# Fitting a helical minibinder to a bacterial RNA-binding protein

How does a small protein hold on to a surface that mixes positive charge, exposed backbone and greasy side chains? This site on a bacterial RNA-binding protein has all three. Its arginines offer both charged tips and long flanks, its backbone groups need well-placed hydrogen-bond partners, and its hydrophobic patches call for a close fit.

The target sequence is: MSRHFFIDAYNVIRSSDRLSLGPLDQQREKLLSFVEYVLASGSSRTAATIVFDGKPGRFLPRPRPRIRIIFSVDKDADTILKNLIDDLRYPQTAVVVTNDRAIQKWVRGAKASVLSCKEFLSIKKKTSPAQPSDKIDPMAANTITKDLEKIWLKKK

The starting binder, a minibinder with three helices, is: MKYTKEDLELFSDMERANRIYDKALDLYEKQGISPADALVHFQKQPPMLELNKRMKEFNKKYQ

Folding the sequences together gives this model.
């Protein structure tokens, strides 16, 4: 079963003395490095979406495989997380990482799973290293690339 | 802190890319592609590669 972690970054960072040290951009980078570690320990089908509260600051994190990054900017991070889960066709594959009990109740009502921040930060590397794999059928990949080109050509 | 016009355009394009990805999830699902594999494929598309270059330039400007 593939999993997709949806991470409330502020909540996770504030729950850890180690992650909450230093300036905001360093805190964000430490969390991203930990999420990379978690995904490297899982199957190649495990992914994460991290919602950072606020604006990017002076540093934009580098892209990482299987990690999607969203900055809330003028919106509340809780609202973005709820909308992401509401838009899922198969919420049973989603695991929301937060200590906020109201969000946890909402997430369970939406048929997704919850991890506390402590539970998430306690995840340990599996014995088998994840290996890169090309799992996408080349014909399907080409079809989607052509569809995406049409979408990107629309007016901004 | 103030952002330049170029910075604001970058952030706007990043948000647009997020909206396109959310719409694209249906395309990937129809082909039986997992969300994890979808993200890897989407991040390799030419507009995303261009965004990554602009993000690196942003970081150099404010290092």
């Amino acid at each position: 079963m593939s999993r997709h972690f949806f991470i409330d970054a502020y909540n996770v960072i504030r729950s850890s003395d180690r992650l909450s040290l230093g300036p905001l951009d360093q805190q964000r980078e430490k969390l991203l490095s930990f999420v990379e570690y978690v995904l490297a320990s899982g199957s190649s089908r495990t992914a994460a979406t991290i919602v950072f509260d606020g604006k990017p600051g002076r540093f934009l994190p580098r892209p990482r495989p299987r990690i999607r990054i969203i900055f809330s900017v003028d919106k509340d991070a809780d609202t973005i997380l709820k909308n992401l889960i509401d838009d899922l066709r198969y919420p049973q594959t989603a695991v929301v990482v937060t200590n906020d009990r109201a969000i946890q109740k909402w997430v369970r009502g939406a048929k997704a799973s919850v991890l506390s921040c402590k539970e998430f930060l306690s995840i340990k590397k599996k014995t088998s290293p994840a290996q890169p794999s090309d799992k996408i059928d080349p014909m399907a990949a080409n079809t989607i690339t052509k569809d995406l080109e049409k979408i990107w050509l629309k007016k901004k | 802190m103030k952002y330049t016009k170029e910075d604001l355009e970058l952030f706007s394009d990043m948000e647009r890319a997020n909206r396109i990805y959310d719409k694209a999830l249906d395309l990937y699902e129809k082909q039986g592609i997992s969300p994890a594999d979808a993200l890897v494929h989407f991040q390799k598309q030419p507009p995303m590669l261009e965004l990554n270059k602009r993000m690196k330039e942003f970081n150099k400007k404010y290092q």

All structures and binding effects here come from computation, with none measured. Each mutant is made from, and compared with, the best design so far, called the reference. Changes are always in the binder.

## F11A and E29M

Binder Phe11 rests against target Pro56 and Leu60, while binder Glu29 forms a salt bridge with target Arg89 and a hydrogen bond with Tyr90. Does predicted binding go up, go down or stay flat with F11A and E29M?

Down, sharply. The mutant has no reliable pose, so its contacts cannot be read. Losing a large hydrophobic ring is a plausible cause, but the two changes cannot be separated.

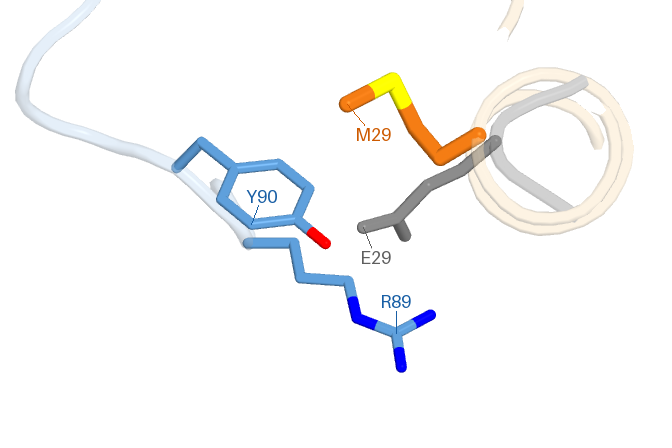
E29M beside target Arg89 and Tyr90, with the old side chain gray, the new one orange and target residues blue. Throughout, dashed lines are the polar contacts of just the one model drawn; a bond that most other predictions lack is treated as absent in the text.

## E29K and A36V

Binder Glu29 again pairs with target Arg89, and Ala36, in the second helix, lies against target Arg45 and Arg66. Is the E29K, A36V mutant a predicted upgrade?

Yes, an upgrade, and it becomes the reference. Lys29 gives up the salt bridge but lies along target Arg89 and Tyr90, while Val36 reaches target Arg45, Thr46 and Ala47. Added packing may explain the gain. The Glu29 salt bridge is evidently dispensable in this combination.

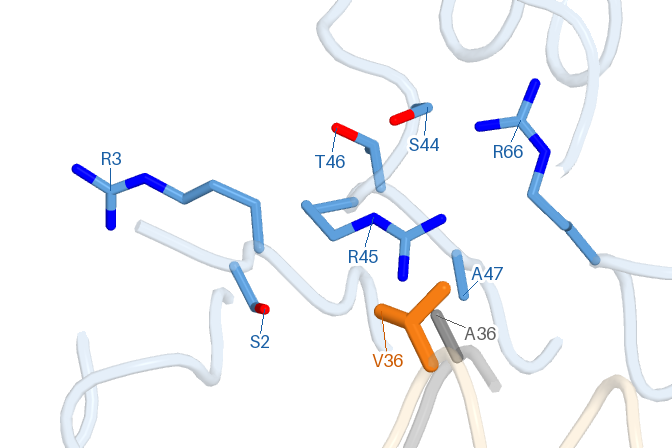
A36V near target Arg45, Thr46, Ala47 and Arg66.

## D13G, L25R and P35E

Binder Asp13 pairs with target Lys156, Leu25 touches target Arg89, and Pro35 touches target Tyr90. Is the mutant with D13G, L25R and P35E predicted to bind more or less avidly?

Less avidly, so the reference stays. Gly13 makes no lasting contact, Arg25 sits close to target Arg68, and Glu35 meets target His4. A lost salt bridge and repulsion between arginines are both likely costs.

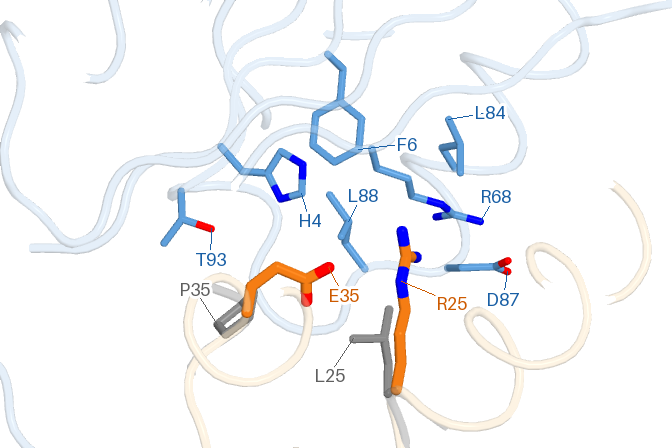
P35E and L25R, with target residues including His4, Arg68 and Leu88.

## Y3H, D37E and N59Y

Binder Tyr3 and Asn59 hydrogen-bond to the target backbone at Gly57 and Leu60, respectively, and Asp37 pairs with target Arg45. Where should Y3H, D37E and N59Y together rank in predicted binding?

Far below the reference. His3 still touches target Gly57 without the hydrogen bond, Tyr59 only grazes the target, and Glu37 loses the salt bridge despite keeping its charge. These polar contacts seem to depend on side-chain length and shape.

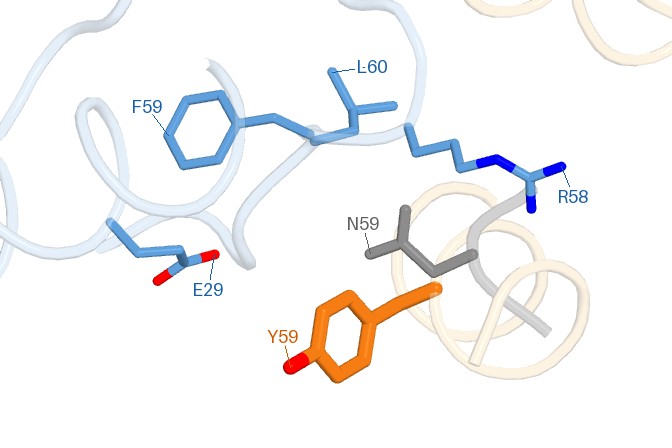
N59Y beside target Glu29, Arg58, Phe59 and Leu60.

## Y21F, P35A and V36A

Binder Tyr21 lies against target Arg68, Pro35 against target Tyr90, and Val36 against target Arg45, Thr46 and Ala47. Up, down or flat: what do Y21F, P35A and V36A do to predicted binding?

Up, and this mutant is the new reference. Phe21 keeps the arginine contact without a hydroxyl. Ala35 meets target His4, and Ala36 adds target Arg66 to valine's partners. Two alanines may let the second helix settle more closely, although no single change can take the credit.

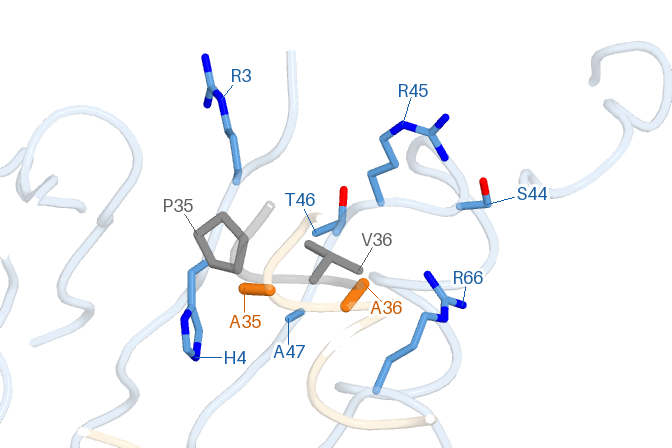
V36A and P35A near target His4, Arg45, Thr46, Ala47 and Arg66.

## K29H, Q31R and A36S

Binder Lys29 touches target Tyr90, Gln31 touches target Ala140 and Ile144, and Ala36 nestles among target Arg45, Thr46, Ala47 and Arg66. Do K29H, Q31R and A36S amount to a predicted upgrade?

Yes, and all three are carried forward in the new reference. His29 stays on target Tyr90, and Arg31 extends to target Thr143. Ser36 keeps alanine's contacts while hydrogen-bonding to target Arg66 and the backbone of Thr46. A small hydroxyl side chain plausibly suits this snug, polar spot, though the other changes may contribute.

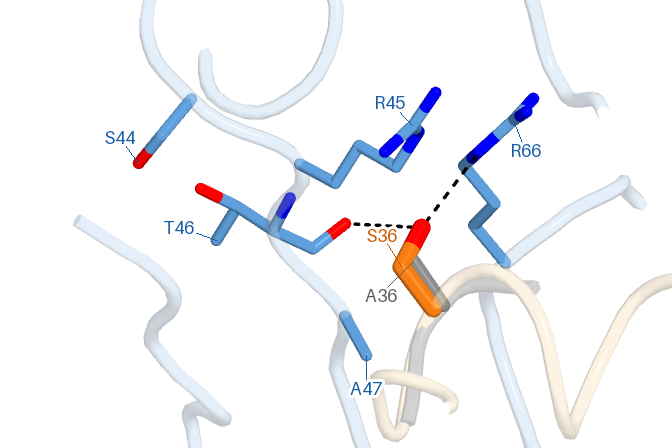
A36S among target Ser44, Arg45, Thr46, Ala47 and Arg66.

## R31A, A35P and N59Q

Binder Arg31 covers target Ala140, Thr143 and Ile144, Ala35 touches target His4, and Asn59 contacts target Phe59 and Leu60. With R31A, A35P and N59Q, is modelled binding more or less avid?

Much less avid, and the reference stands. Ala31 hardly reaches the target helix, while Pro35 still touches target His4. Gln59 keeps the backbone hydrogen bond to target Leu60 but leaves Phe59, and binder Phe58 loses target Arg58 and Phe59. Thinner packing at both sites is a likely reason.

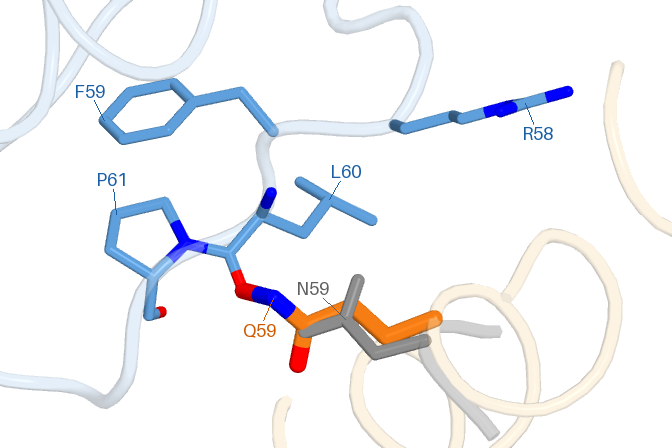
N59Q beside target Arg58, Phe59, Leu60 and Pro61.

## N18F and I20L

Binder Asn18 makes a backbone hydrogen bond with target Arg68 and touches Ile70. Binder Ile20 sits on target Ile151 and Trp152. How does the N18F, I20L mutant rank in predicted binding?

Far below the reference. The pose shifts: Phe18 lies against target Ala47, Arg66, Ile67 and Arg68, while binder Phe11 and Met14 lose their contacts. Leu20 keeps isoleucine's partners, so suspicion falls on the bulky ring replacing a small polar group.

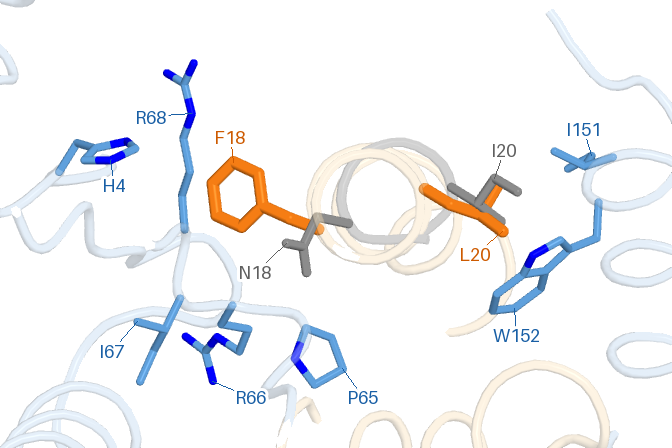
N18F and I20L near target Arg66, Arg68, Ile151 and Trp152, with the old binder laid onto the new pose.

## F11M, I20L and A35V

Binder Phe11 touches target Pro56, Ile20 touches target Ile151 and Trp152, and Ala35 touches target His4. Do F11M, I20L and A35V send predicted binding up or down, or leave it flat?

About flat, so the reference is kept. All three new residues retain those partners, and Val35 adds target Ala47. Modest hydrophobic swaps appear tolerable here, which further implicates N18F in the previous mutant.

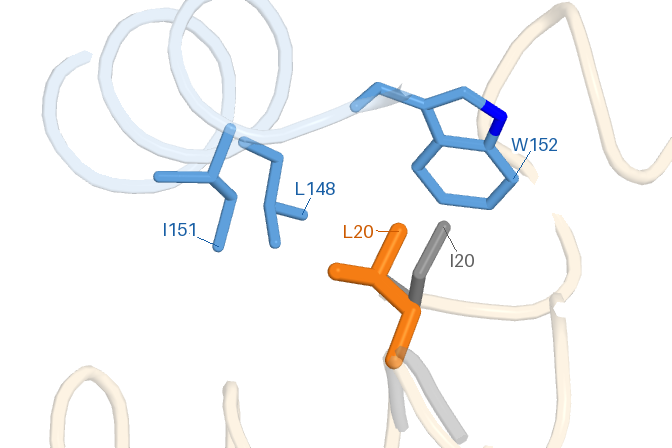
I20L against target Leu148, Ile151 and Trp152.

## F21R and D26T

Binder Phe21 lies on target Arg68, and Asp26 forms a salt bridge with target Arg89. Is the F21R, D26T mutant a predicted upgrade?

No, a large downgrade. Arg21 still touches target Arg68 but brings like charges together, and Thr26 scarcely reaches target Arg89. Adding a positive charge and removing a negative one probably both work against binding to this basic surface.

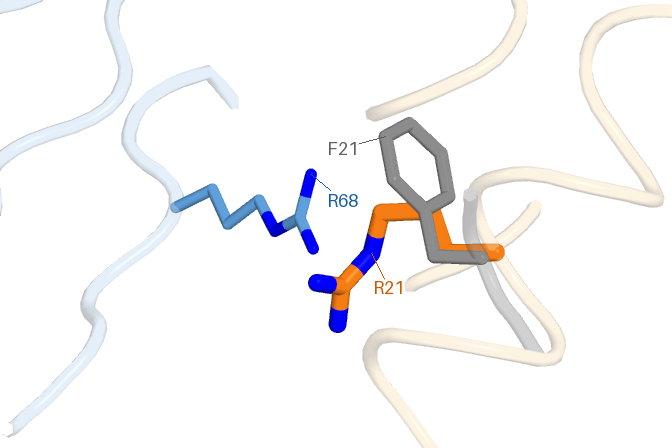
F21R beside target Arg68.

## Y3N, M14D and F58L

Binder Tyr3, Met14 and Phe58 all meet the target loop running from Gly57 to Leu60. Should Y3N, M14D and F58L give more or less avid binding in the prediction?

Much less avid, with no trustworthy pose. Shortening two aromatic residues and placing a charge where methionine covered target Leu60 could each weaken the hold on this loop, but that is inferred from the reference's structure alone.

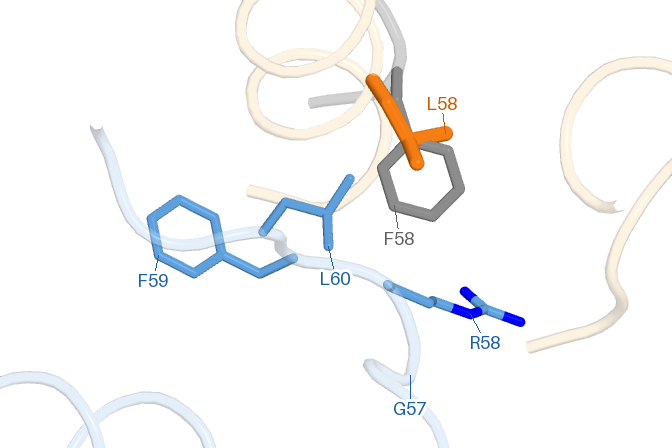
F58L near target Gly57, Arg58, Phe59 and Leu60, with the mutant laid onto the earlier design's pose.

## A35P and S36P

Binder Ala35 touches target His4, and Ser36 hydrogen-bonds to target Thr46 and Arg66. Where does the A35P, S36P mutant rank in computed binding?

Far below the reference. Pro35 only brushes target His4, and Pro36 keeps some packing but makes neither hydrogen bond. Proline has no hydroxyl or backbone NH to donate, and two in a row may distort the helix. Earlier references carried Pro35, making position 36 the likelier problem.

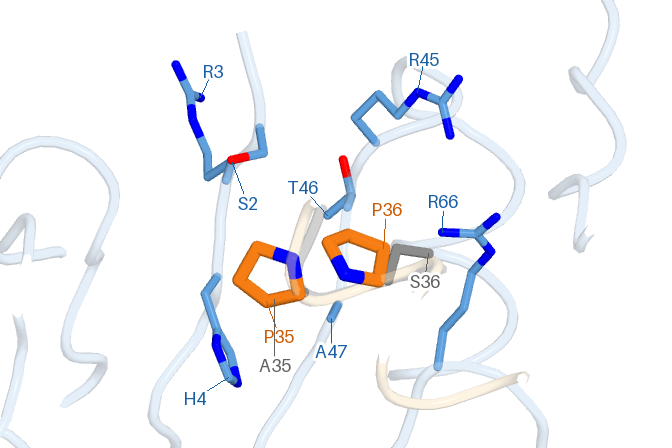
S36P and A35P near target His4, Arg45, Thr46, Ala47 and Arg66.

## L10W and A17K

Binder Leu10 grazes target Leu60, and Ala17 sits against target Trp152. Is predicted binding up, down or flat with L10W and A17K?

Down, by a lot. Trp10 finds no stable partner, and Lys17 nearly loses target Trp152. Neighbouring binder Arg16 also loses its hydrogen bonds to the backbone of target Trp152 and Lys154. Alanine's small size probably allows a close approach that lysine prevents.

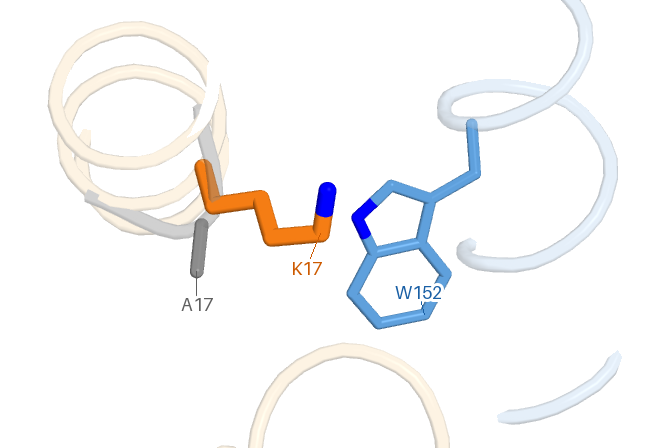
A17K beside target Trp152.

## S36L and L39E

Binder Ser36 bonds to target Thr46 and Arg66, while Leu39 lies along target Arg66, Ile67 and Arg68. Are S36L and L39E predicted to upgrade the design?

No, they are a large downgrade. The binder moves to a different pose, with Leu36 on target Leu121 and Glu39 paired with target Arg18. Leucine may be too big for the original spot at 36, and glutamate a poor substitute for hydrophobic packing at 39, even beside arginines.

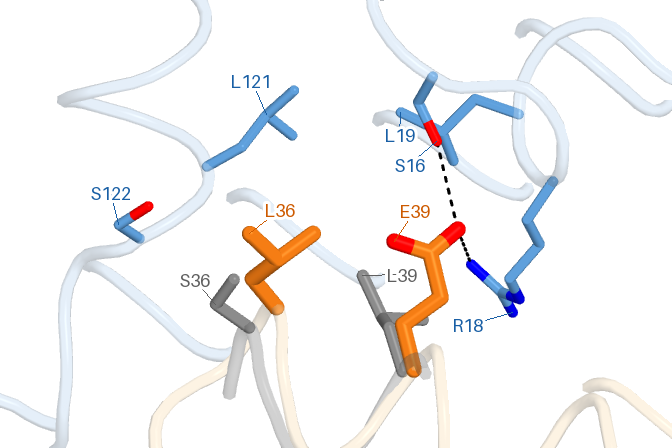
S36L and L39E near target Arg18, Leu19 and Leu121, with the old binder laid onto the new pose.

## L25V, D37N and N52G

Binder Leu25 grazes target Leu88, Asp37 pairs with target Arg45, and Asn52 touches target Pro63. Does the prediction make the L25V, D37N, N52G mutant more or less avid?

Less avid, leaving the reference in place. Val25 meets target Tyr90, and Gly52 has no persistent contact. Asn37 trades the salt bridge for hydrogen bonds to target Arg66 and Asp134. These apparently fail to repay the losses, which may include helix stability at the glycine.

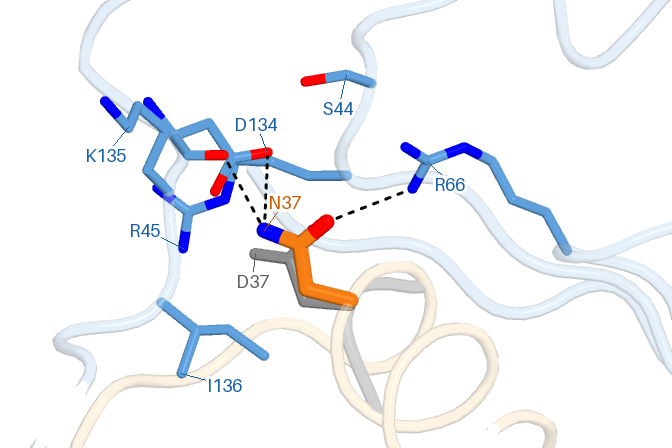
D37N near target Arg45, Arg66, Asp134 and Ile136.

## A35L and D37M

Binder Ala35 touches target His4, and Asp37 contacts target Ile136 as well as pairing with Arg45. How do A35L and D37M rank in predicted binding?

Far below the reference. Leu35 adds target Phe6, and Met37 lies against target Arg45, Asp134 and Ile136, so local packing does not explain the drop. The missing salt bridge may: every mutant that replaces Asp37 loses it and ranks lower, though always with other changes present.

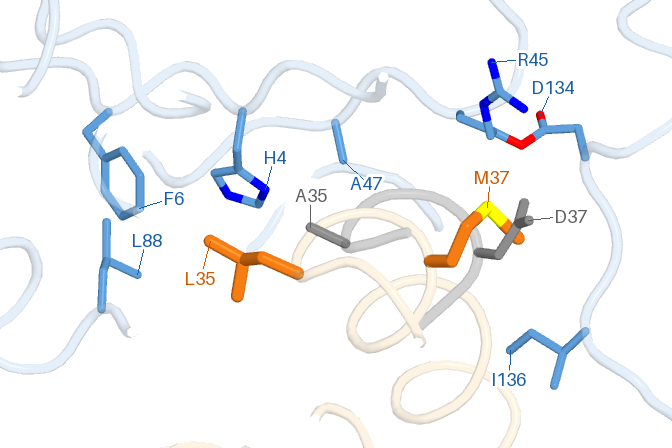
D37M and A35L near target His4, Phe6, Arg45, Asp134 and Ile136.

## L25E, H41N and F58L

Binder Leu25 grazes target Leu88, and Phe58 covers target Arg58, Phe59 and Leu60. Binder His41 touches target Ile136 and Ile144 and hydrogen-bonds to Thr145 and the backbone of Ala141. Up, down or flat: what is predicted for L25E, H41N and F58L?

Down, steeply. Glu25 gains a hydrogen bond to the backbone of target Arg89, but Asn41 keeps only target Ile136 and Leu58 only target Leu60. Both rings seem to span surfaces that their smaller replacements cannot.

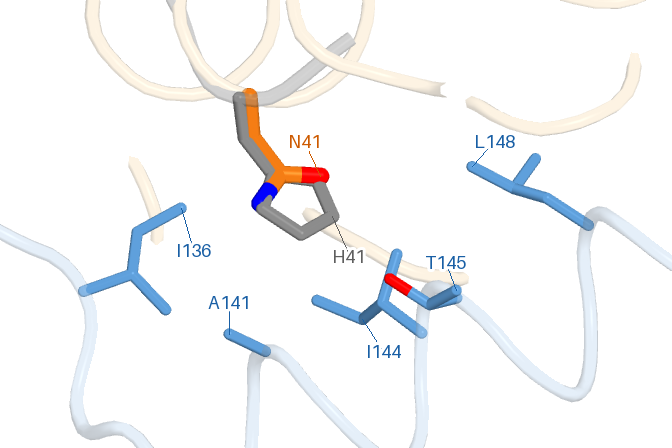
H41N near target Ile136, Ala141, Ile144, Thr145 and Leu148.

## The resulting design

The best design is the reference established by K29H, Q31R and A36S. It differs from the start by Y21F, E29H, Q31R, P35A and A36S, has a confidently modelled interface, and is predicted to bind far better.

Its sequence is: MKYTKEDLELFSDMERANRIFDKALDLYHKRGISASDALVHFQKQPPMLELNKRMKEFNKKYQ

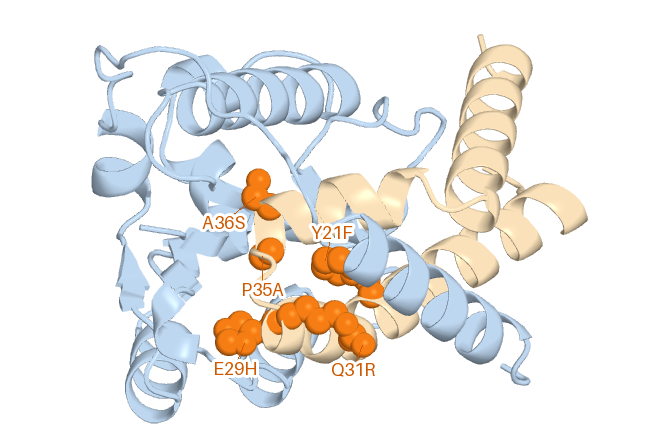
The whole final complex, with the target pale blue, the binder pale orange and side chains that differ from the start as orange spheres.

## What this target wants

Because changes come in groups, each preference is an inference. On the basic face, the predictions favor binder aspartates at 26 and 37 opposite target Arg89 and Arg45, an aromatic ring at 21 against target Arg68, and Leu39 alongside it. They favor a small residue at 36, with serine adding hydrogen bonds, and compact, polar Asn18.

Along the target's C-terminal helix, they favor small Ala17 and a branched hydrophobic residue at 20 against target Trp152, a long side chain at 31, and His41 for both packing and hydrogen bonding. The target loop from Pro56 to Leu60 is best served by binder Tyr3, Met14, Phe58 and Asn59, with a sizeable hydrophobic residue at 11.

The predictions disfavor positive charge near target Arg68, bulk at binder positions 17, 18 and 36, proline at 36, and smaller replacements for the rings at 41 and 58. New local contacts offer little when they come at the expense of those that seat the binder.